# A nanobody against a helix-hairpin-helix protein

The target is a helix-hairpin-helix domain-containing protein from Actinomycetes, possibly a single domain of it. The binder is a nanobody of 126 residues.

Target sequence: MQVRALVSHHLDRGDRFDGVKIGRPATGALIDAGYLSISDLPSDLHDLASLHGVGPAALERLADARG

Starting nanobody: DVQLVESGGGLVQAGGSLRVSCAASGRTSSIVVVGWFRQAPGKEREFVAAIIWVNGRTYYADSVKGRFTISRDSAKNTVYLQMNSLKPEDTAVYYCAAKDRFDLELLVRPDGYDYWGQGTQVTVSS

Here is the predicted structure of the unmutated complex.
């Protein structure tokens, strides 16, 4: 089974999500909800605010990274 | 408290196609991954395919890659497994399962899934 080959990045639950420093709690929360890269995130990032560990600073950094 | 109900199983000739469905109800907002597993008589339950609910990313066992397609209809809370080019070796009870958290290491493991359907029989005759 080659599940690992289908993921574009290592699923590291550290303080960076797809290279963006949002902290370990936010990174874990995004991965747990099934988001694996910046491109997976919803158009309206406020949809992520319900995830425990994803605070305003994390949302701001994710928004900046998307442009 | 998620309920999963599979349907669409049956008897099909080798080389044929069949689509099985998994309808979810209850606390469906907690679903993060839906997977299909299968169990042939005398064998362990094995991973077939999975889909991540929020982004539609899919994963397949090597034995079904290119022949089976997992998809979702989020409006109907339903996941489908389209099975083409069926072989007698695909004969099994097919189970729908759901996880409330993504974990790559547990994606292919039956003990990594929180909710299970009752299964639907697929029989492929030669």

The site on the target combines helices and loops. Val3, Leu6, Val7, Leu11, Ile31, Tyr35 and Leu36 offer hydrophobic surface, Gly34 offers accessible backbone, and Arg4, Arg13, Asp32 and Asp40 supply charge. The nanobody engages it mainly through its CDR2 and CDR3 loops. Numbering runs sequentially along each chain and follows no antibody scheme.

Every verdict on binding is a prediction drawn from a computed structure, and neither is measured. Each mutant is made from, and compared with, the best design so far, called the template.

## 1. Asn55 to Arg

Asn55, in CDR2, hydrogen-bonds to the target's Gly34 backbone and to Asp40, against which it also rests. The replacement is predicted to be a heavy loser for binding, and the template stands. The mutant has no reliable pose, so its contacts are unknown. Although arginine complements aspartate in charge, it may be too long for this close approach.

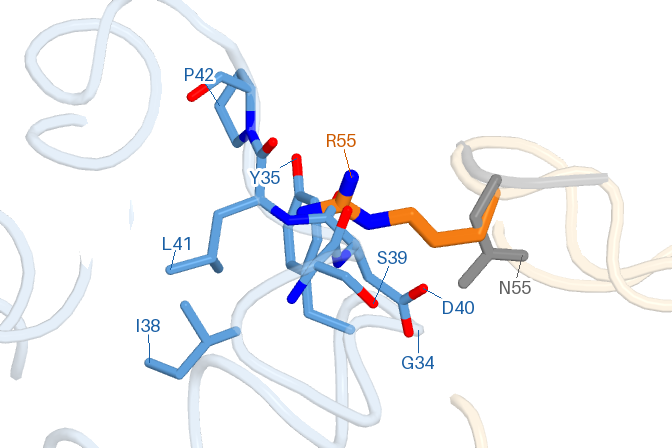
Asn55 to Arg, superposed on the template's pose, with the old side chain gray, the new one orange, and target residues including Gly34, Tyr35 and Asp40 blue. Dashes in these pictures mark polar contacts in a single prediction; the description keeps to bonds found in a majority of the models.

## 2. Tyr59 to Trp and Leu104 to Glu

Tyr59, in CDR2, lies against target Val3 and Leu6, while Leu104, in CDR3, touches target Val3, Arg4, Val7 and Leu11. The computed result is a gain in binding, and this mutant becomes the template.

Trp59 spans target Val3, Val7 and Leu36. Glu104 keeps the contact with target Leu11 and forms a salt bridge to Arg13, while binder Val54 loses touch with target Gly34. Both the broader ring and the new charge pair plausibly help, but their contributions cannot be separated.

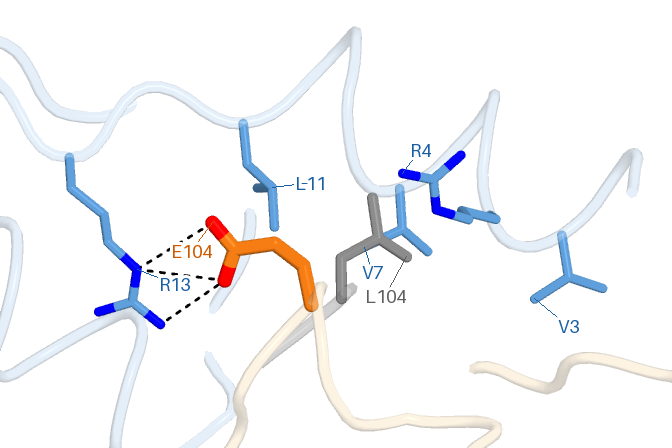
Leu104 to Glu, with target Val3, Arg4, Val7, Leu11 and Arg13.

## 3. Arg101 to Phe

In the template, Arg101 of CDR3 rests on target Asp32 and forms a salt bridge with it, though it also lies near the like charge of target Arg13. Predicted binding is impaired, and arginine stays. Phe101 only grazes Asp32. The lost salt bridge and packing apparently outweigh any relief from repulsion.

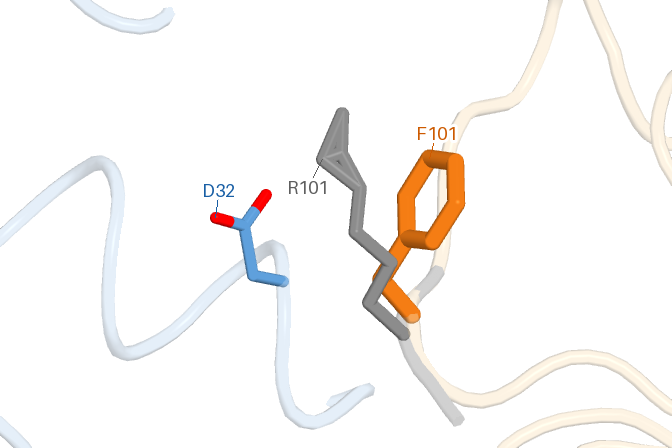
Arg101 to Phe, beside target Asp32.

## 4. Ile52 to Leu

Ile52, in CDR2, sits against target Gly34 and Leu36. The replacement weakens modelled affinity and is not kept. The mutant cannot be placed on the target with confidence. Since the two side chains are isomers of similar hydrophobicity, the position seems sensitive to where the chain branches.

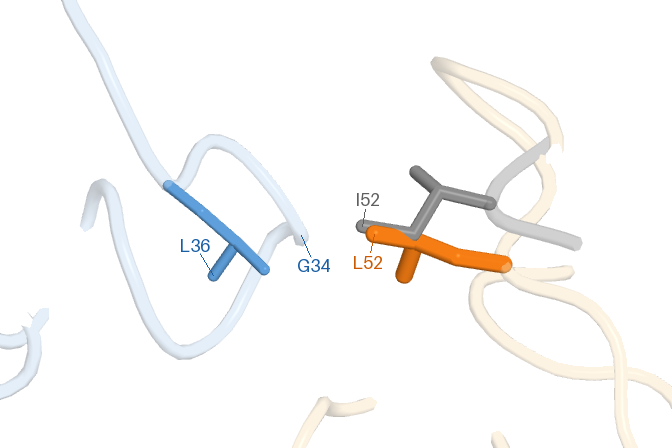
Ile52 to Leu, with target Gly34 and Leu36.

## 5. Asn55 to Thr

Asn55 still makes its hydrogen bonds to the target's Gly34 backbone and Asp40. Introducing threonine is expected to raise binding, and Thr55 enters the template.

The new residue nestles against target Tyr35 and Asp40, with neither hydrogen bond present in this model. A compact, branched side chain may recover more through close fit than it surrenders in polar bonding, which would also account for the poor showing of arginine.

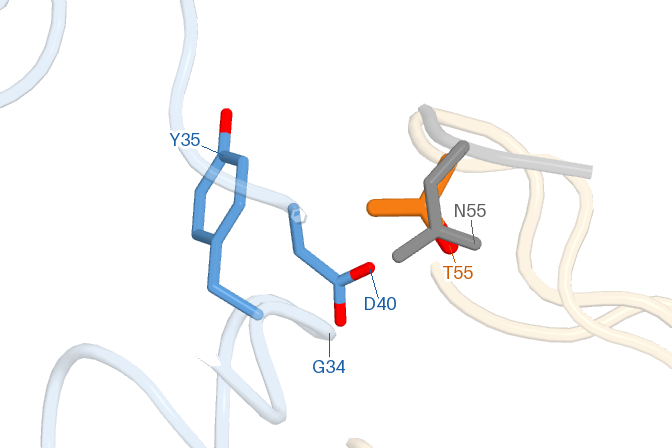
Asn55 to Thr, with target Gly34, Tyr35 and Asp40.

## 6. Ile52 to Thr and Val108 to Tyr

Ile52 covers target Gly34 and Leu36, and Val108, in CDR3, meets target Val3. The mutant is predicted to be a far weaker binder than the template and is dropped. No dependable pose emerges. Threonine may be too small and polar for its patch, or tyrosine too bulky for its own, and either could be responsible.

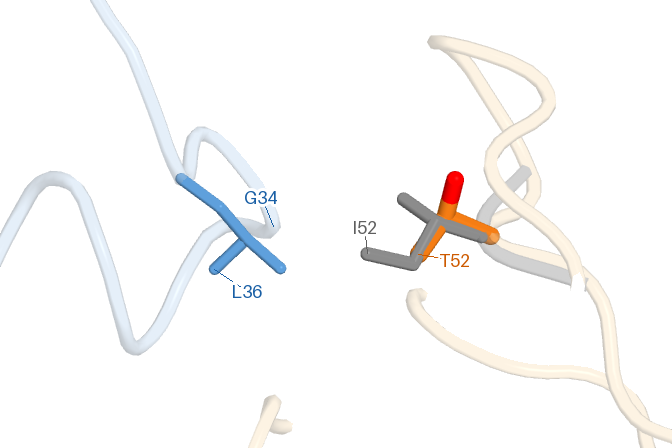
Ile52 to Thr, superposed on the template's pose, with target Gly34 and Leu36.

## 7. Phe102 to Trp and Leu107 to Asn

Phe102, in CDR3, lies among target Leu11, Ile31, Asp32 and Leu36, and its backbone hydrogen-bonds to target Arg13 and the Asp32 backbone. Leu107, in the same loop, merely brushes target Val7. The prediction makes this pair a loser by a wide margin, and neither replacement is kept.

Trp102 preserves the hydrogen bonds and the packing, except against Asp32, while Asn107 has no lasting contact. Elsewhere, binder Trp59 parts from target Val7 and binder Glu104 from target Leu11. The larger ring may displace its neighbours, or Leu107 may be needed to support the loop.

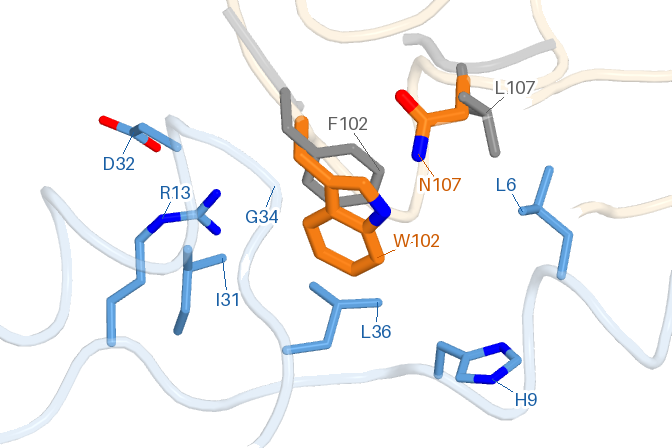
Phe102 to Trp and Leu107 to Asn, with target residues including Leu6, Arg13, Ile31, Asp32 and Leu36.

## 8. Arg57 to Met

Arg57, in CDR2, lies along target Leu36, hydrogen-bonds to Ser37 and forms a salt bridge with Asp40. The modelled result is a loss of binding relative to the template, which is retained. Met57 keeps only the contact with Leu36. Methionine mimics arginine's nonpolar stem, so the loss probably reflects the missing polar interactions.

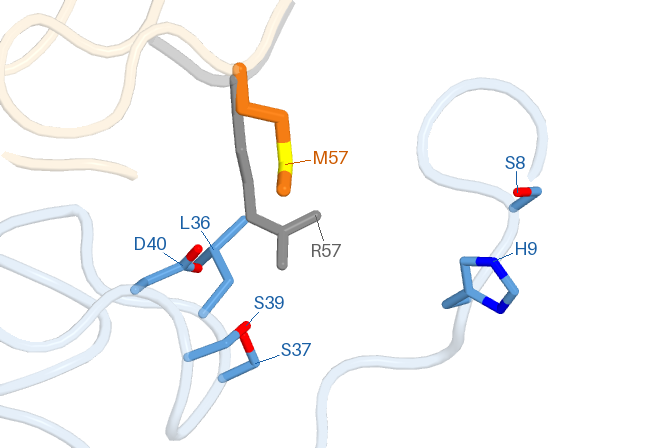
Arg57 to Met, with target residues including Leu36, Ser37 and Asp40.

## 9. Phe102 to Asp

Phe102 occupies the hydrophobic patch formed by target Leu11, Ile31 and Leu36, next to Asp32. Computed binding is severely impaired, and phenylalanine stays. The model gives no trustworthy placement. Aspartate would remove the ring and bring a negative charge against nonpolar surface and near another carboxylate, all likely penalties.

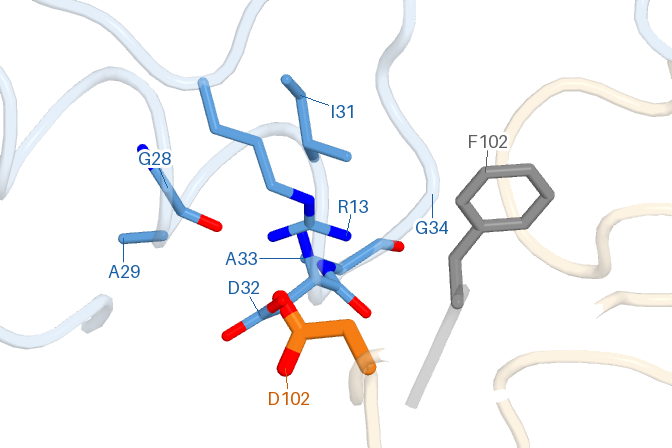
Phe102 to Asp, superposed on the template's pose, with target residues including Arg13, Ile31 and Asp32.

## 10. Ile52 to Gln

Ile52 presents a purely hydrocarbon surface to target Gly34 and Leu36. Glutamine greatly weakens predicted affinity and is not adopted. The binding geometry is uncertain, but an amide here would probably give up water without finding good hydrogen-bond partners in return.

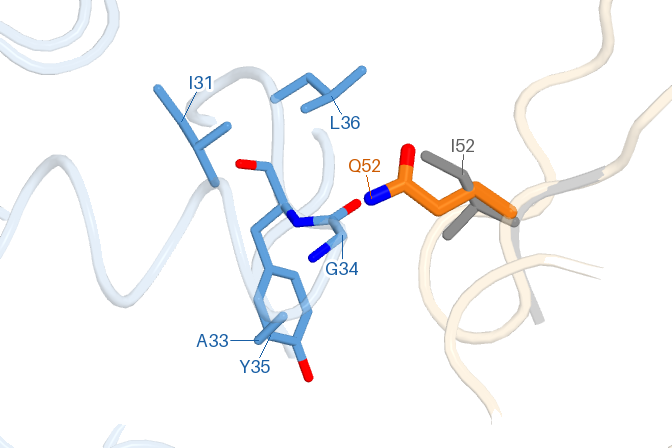
Ile52 to Gln, superposed on the template's pose, with target residues including Gly34, Tyr35 and Leu36.

## 11. Arg57 to Ser and Trp59 to Gln

Arg57 engages target Leu36, Ser37 and Asp40, and Trp59 leans on target Val7 and Leu36. Introducing both replacements is expected to lower binding sharply, so the template is unchanged. No convincing complex results. Two large side chains flanking target Leu36 become smaller, polar ones, which presumably strips much of the CDR2 contact surface, although the share of each is unknown.

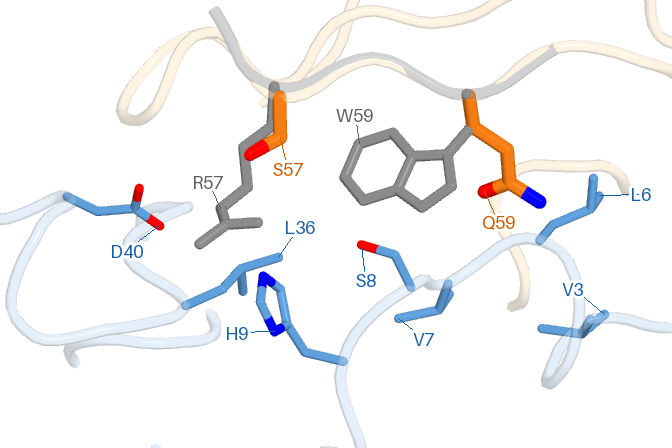
Arg57 to Ser and Trp59 to Gln, superposed on the template's pose, with target residues including Val7, Leu36 and Asp40.

## 12. Trp59 to Tyr and Glu104 to Leu

These replacements restore two starting residues, now alongside Thr55. Trp59 touches target Val7 and Leu36, while Glu104 touches target Val7 and Leu11 and pairs with Arg13. The mutant is modelled as a weaker binder, and the template keeps Trp59 and Glu104.

Tyr59 reaches only target Leu6. Leu104 holds Val7 and Leu11 but cannot form the salt bridge. The result agrees with mutant 2, again without dividing the credit between ring and charge.

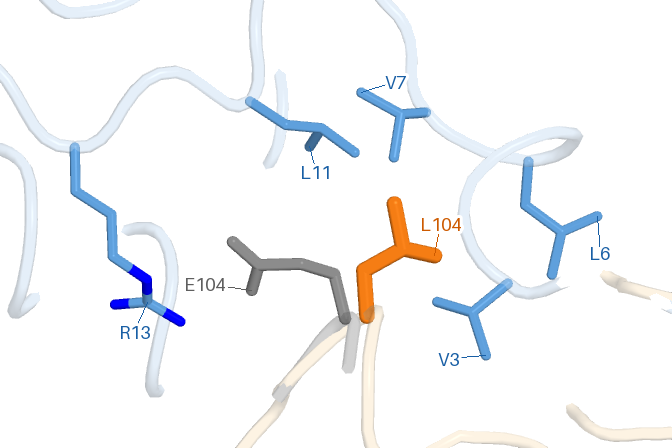
Glu104 to Leu, with target residues including Val7, Leu11 and Arg13.

## 13. Trp53 to Leu

Trp53 belongs to CDR2 but makes no persistent contact with the target. The replacement is a predicted winner for binding, and Leu53 joins the template.

Leucine likewise stays clear of the target. Its neighbour Val54 regains contact with target Gly34, while binder Trp59 loses target Val7. These contacts do not readily explain the gain, though a small adjustment of the loop is possible.

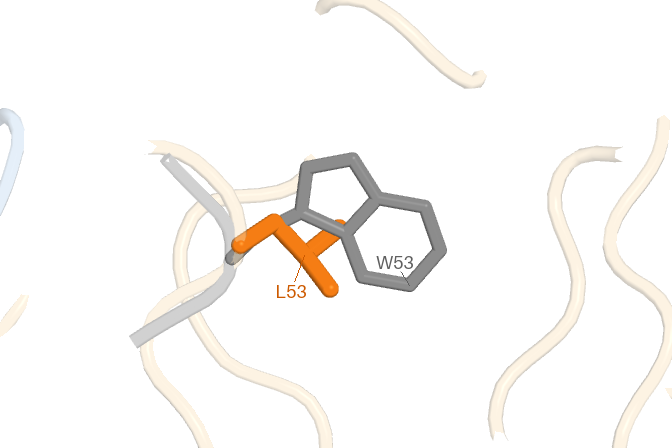
Trp53 to Leu, with no target residue near enough to be drawn.

## 14. Ile52 to Val and Val108 to Trp

Ile52 rests on target Gly34 and Leu36, and Val108 on target Val3. The computed outcome is a loss of binding, and the template stands.

Val52 reaches Gly34 but not Leu36, and Trp108 finds no stable contact. Binder Glu104 also loses both its contact with target Val7 and its salt bridge to Arg13. Thinner contact in both loops is the likely cause, though this mutant alone cannot assign it to either replacement.

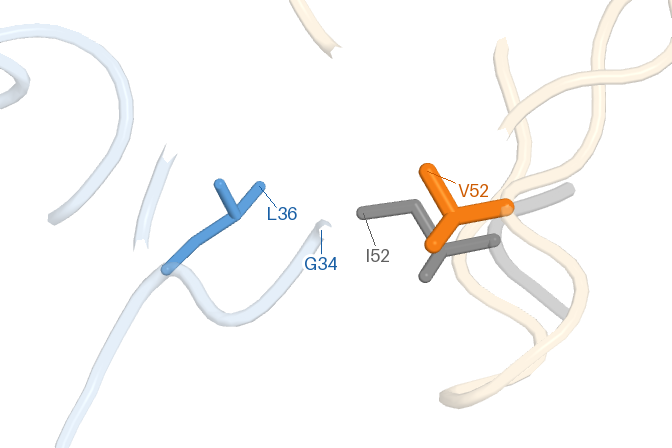
Ile52 to Val in the double mutant, with target Gly34 and Leu36.

## 15. Ile52 to Val

Here Ile52, the partner of target Gly34 and Leu36, is shortened by one carbon with no accompanying change. Predicted binding is impaired, so isoleucine remains. Val52 again misses Leu36, and the salt bridge from binder Glu104 to target Arg13 again disappears. Valine thus suffices for both losses without Trp108.

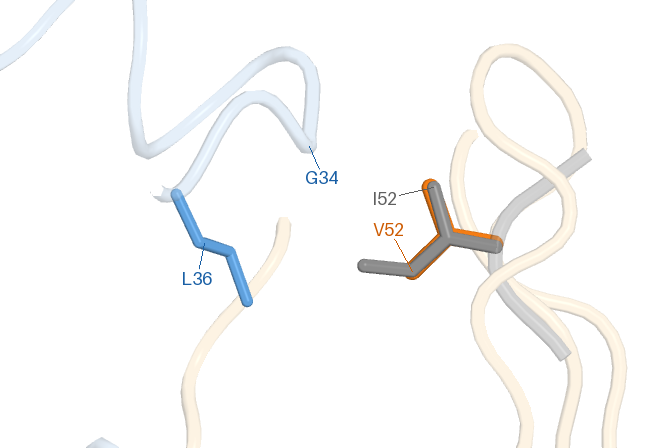
Ile52 to Val, with target Gly34 and Leu36.

## 16. Arg57 to His and Val108 to Ala

Arg57 lies over target Leu36 and Asp40, with a hydrogen bond to Ser37 and a salt bridge to Asp40. Val108 touches target Val3. Together the replacements improve modelled affinity, and both pass into the template.

His57 keeps the packing and hydrogen-bonds to Asp40, while Ala108 only skims target Met1, Val3 and Leu6. Binder Thr55 gains a hydrogen bond to the target's Gly34 backbone, and binder Trp59 and Phe102 both gain contact with target Val7. The shorter side chains may let the surfaces settle together, with histidine retaining a polar link that methionine cannot make. Neither replacement is tested alone.

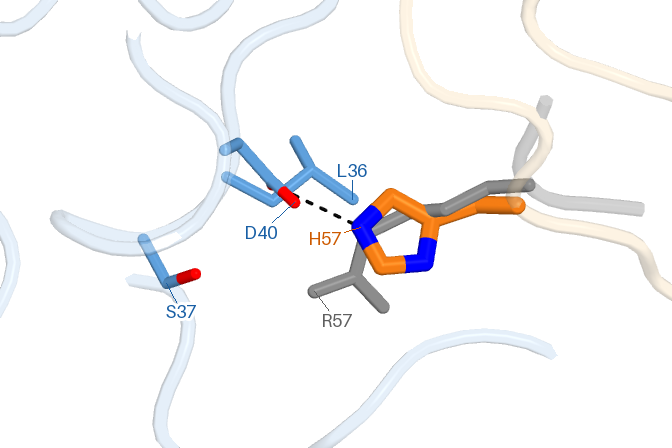
Arg57 to His, with target Leu36, Ser37 and Asp40.

## 17. Ile52 to Val

In the template bearing His57 and Ala108, Ile52 still contacts target Gly34 and Leu36. Introducing valine is expected to lower binding, and it is not carried forward. Val52 touches only Gly34, and this time nothing is lost elsewhere. The missing Leu36 contact, common to every Val52 mutant, is therefore the likeliest cause.

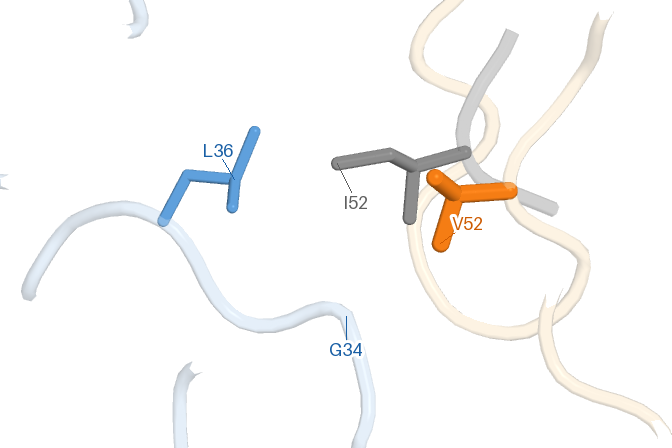
Ile52 to Val, beside target Gly34 and Leu36.

## 18. Ile52 to Phe and Arg101 to Ser

Ile52 adjoins target Gly34 and Leu36, while Arg101 pairs with target Asp32 near Arg13. The mutant is predicted to bind far more weakly than the template, which is kept. Its pose is unresolved. A ring may crowd position 52, and serine cannot form the salt bridge, so either or both may contribute.

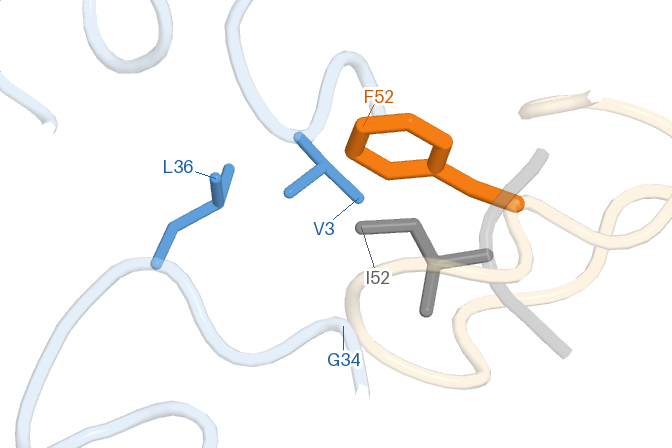
Ile52 to Phe, with target Val3, Gly34 and Leu36.

## The resulting design

The best design is mutant 16, predicted to bind far better than the starting nanobody and modelled with a confident interface. It carries Trp53 to Leu, Asn55 to Thr, Arg57 to His, Tyr59 to Trp, Leu104 to Glu and Val108 to Ala.

Final sequence: DVQLVESGGGLVQAGGSLRVSCAASGRTSSIVVVGWFRQAPGKEREFVAAIILVTGHTWYADSVKGRFTISRDSAKNTVYLQMNSLKPEDTAVYYCAAKDRFDEELLARPDGYDYWGQGTQVTVSS

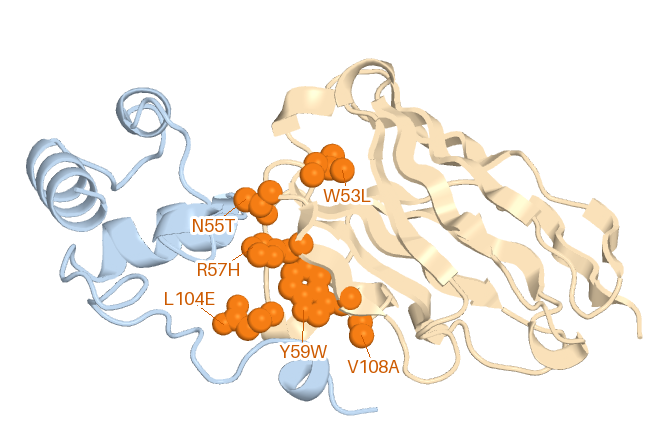
The whole final complex, with the target pale blue, the binder pale orange, and side chains that differ from the start as orange spheres.

## What the target asks of a binder

The predictions favor a closely fitted hydrophobic centre, in which binder Ile52, Trp59 and Phe102 converge on target Leu36 and the two rings also cover Val7. Position 52 appears to need both the reach and the branching of isoleucine. Position 102 suits a phenyl ring, with its backbone bonded to target Arg13 and Asp32.

Around this centre they favor complementary charges: binder Arg101 with target Asp32, and binder Glu104, tested only together with Trp59, with target Arg13. Binder Glu105 pairs with target Arg4 but is never varied. Near target Asp40, the preference is for a compact residue at 55 and one at 57 that both packs and makes a polar bond. Leucine is preferred to tryptophan at 53, away from direct contact.

The predictions disfavor polar or reshaped side chains at 52, arginine at 55, an acid at 102, and nonpolar replacements that abandon either target aspartate. Tryptophan at 102 and large aromatics at 108 are also suspect, although the evidence against them comes only from double mutants.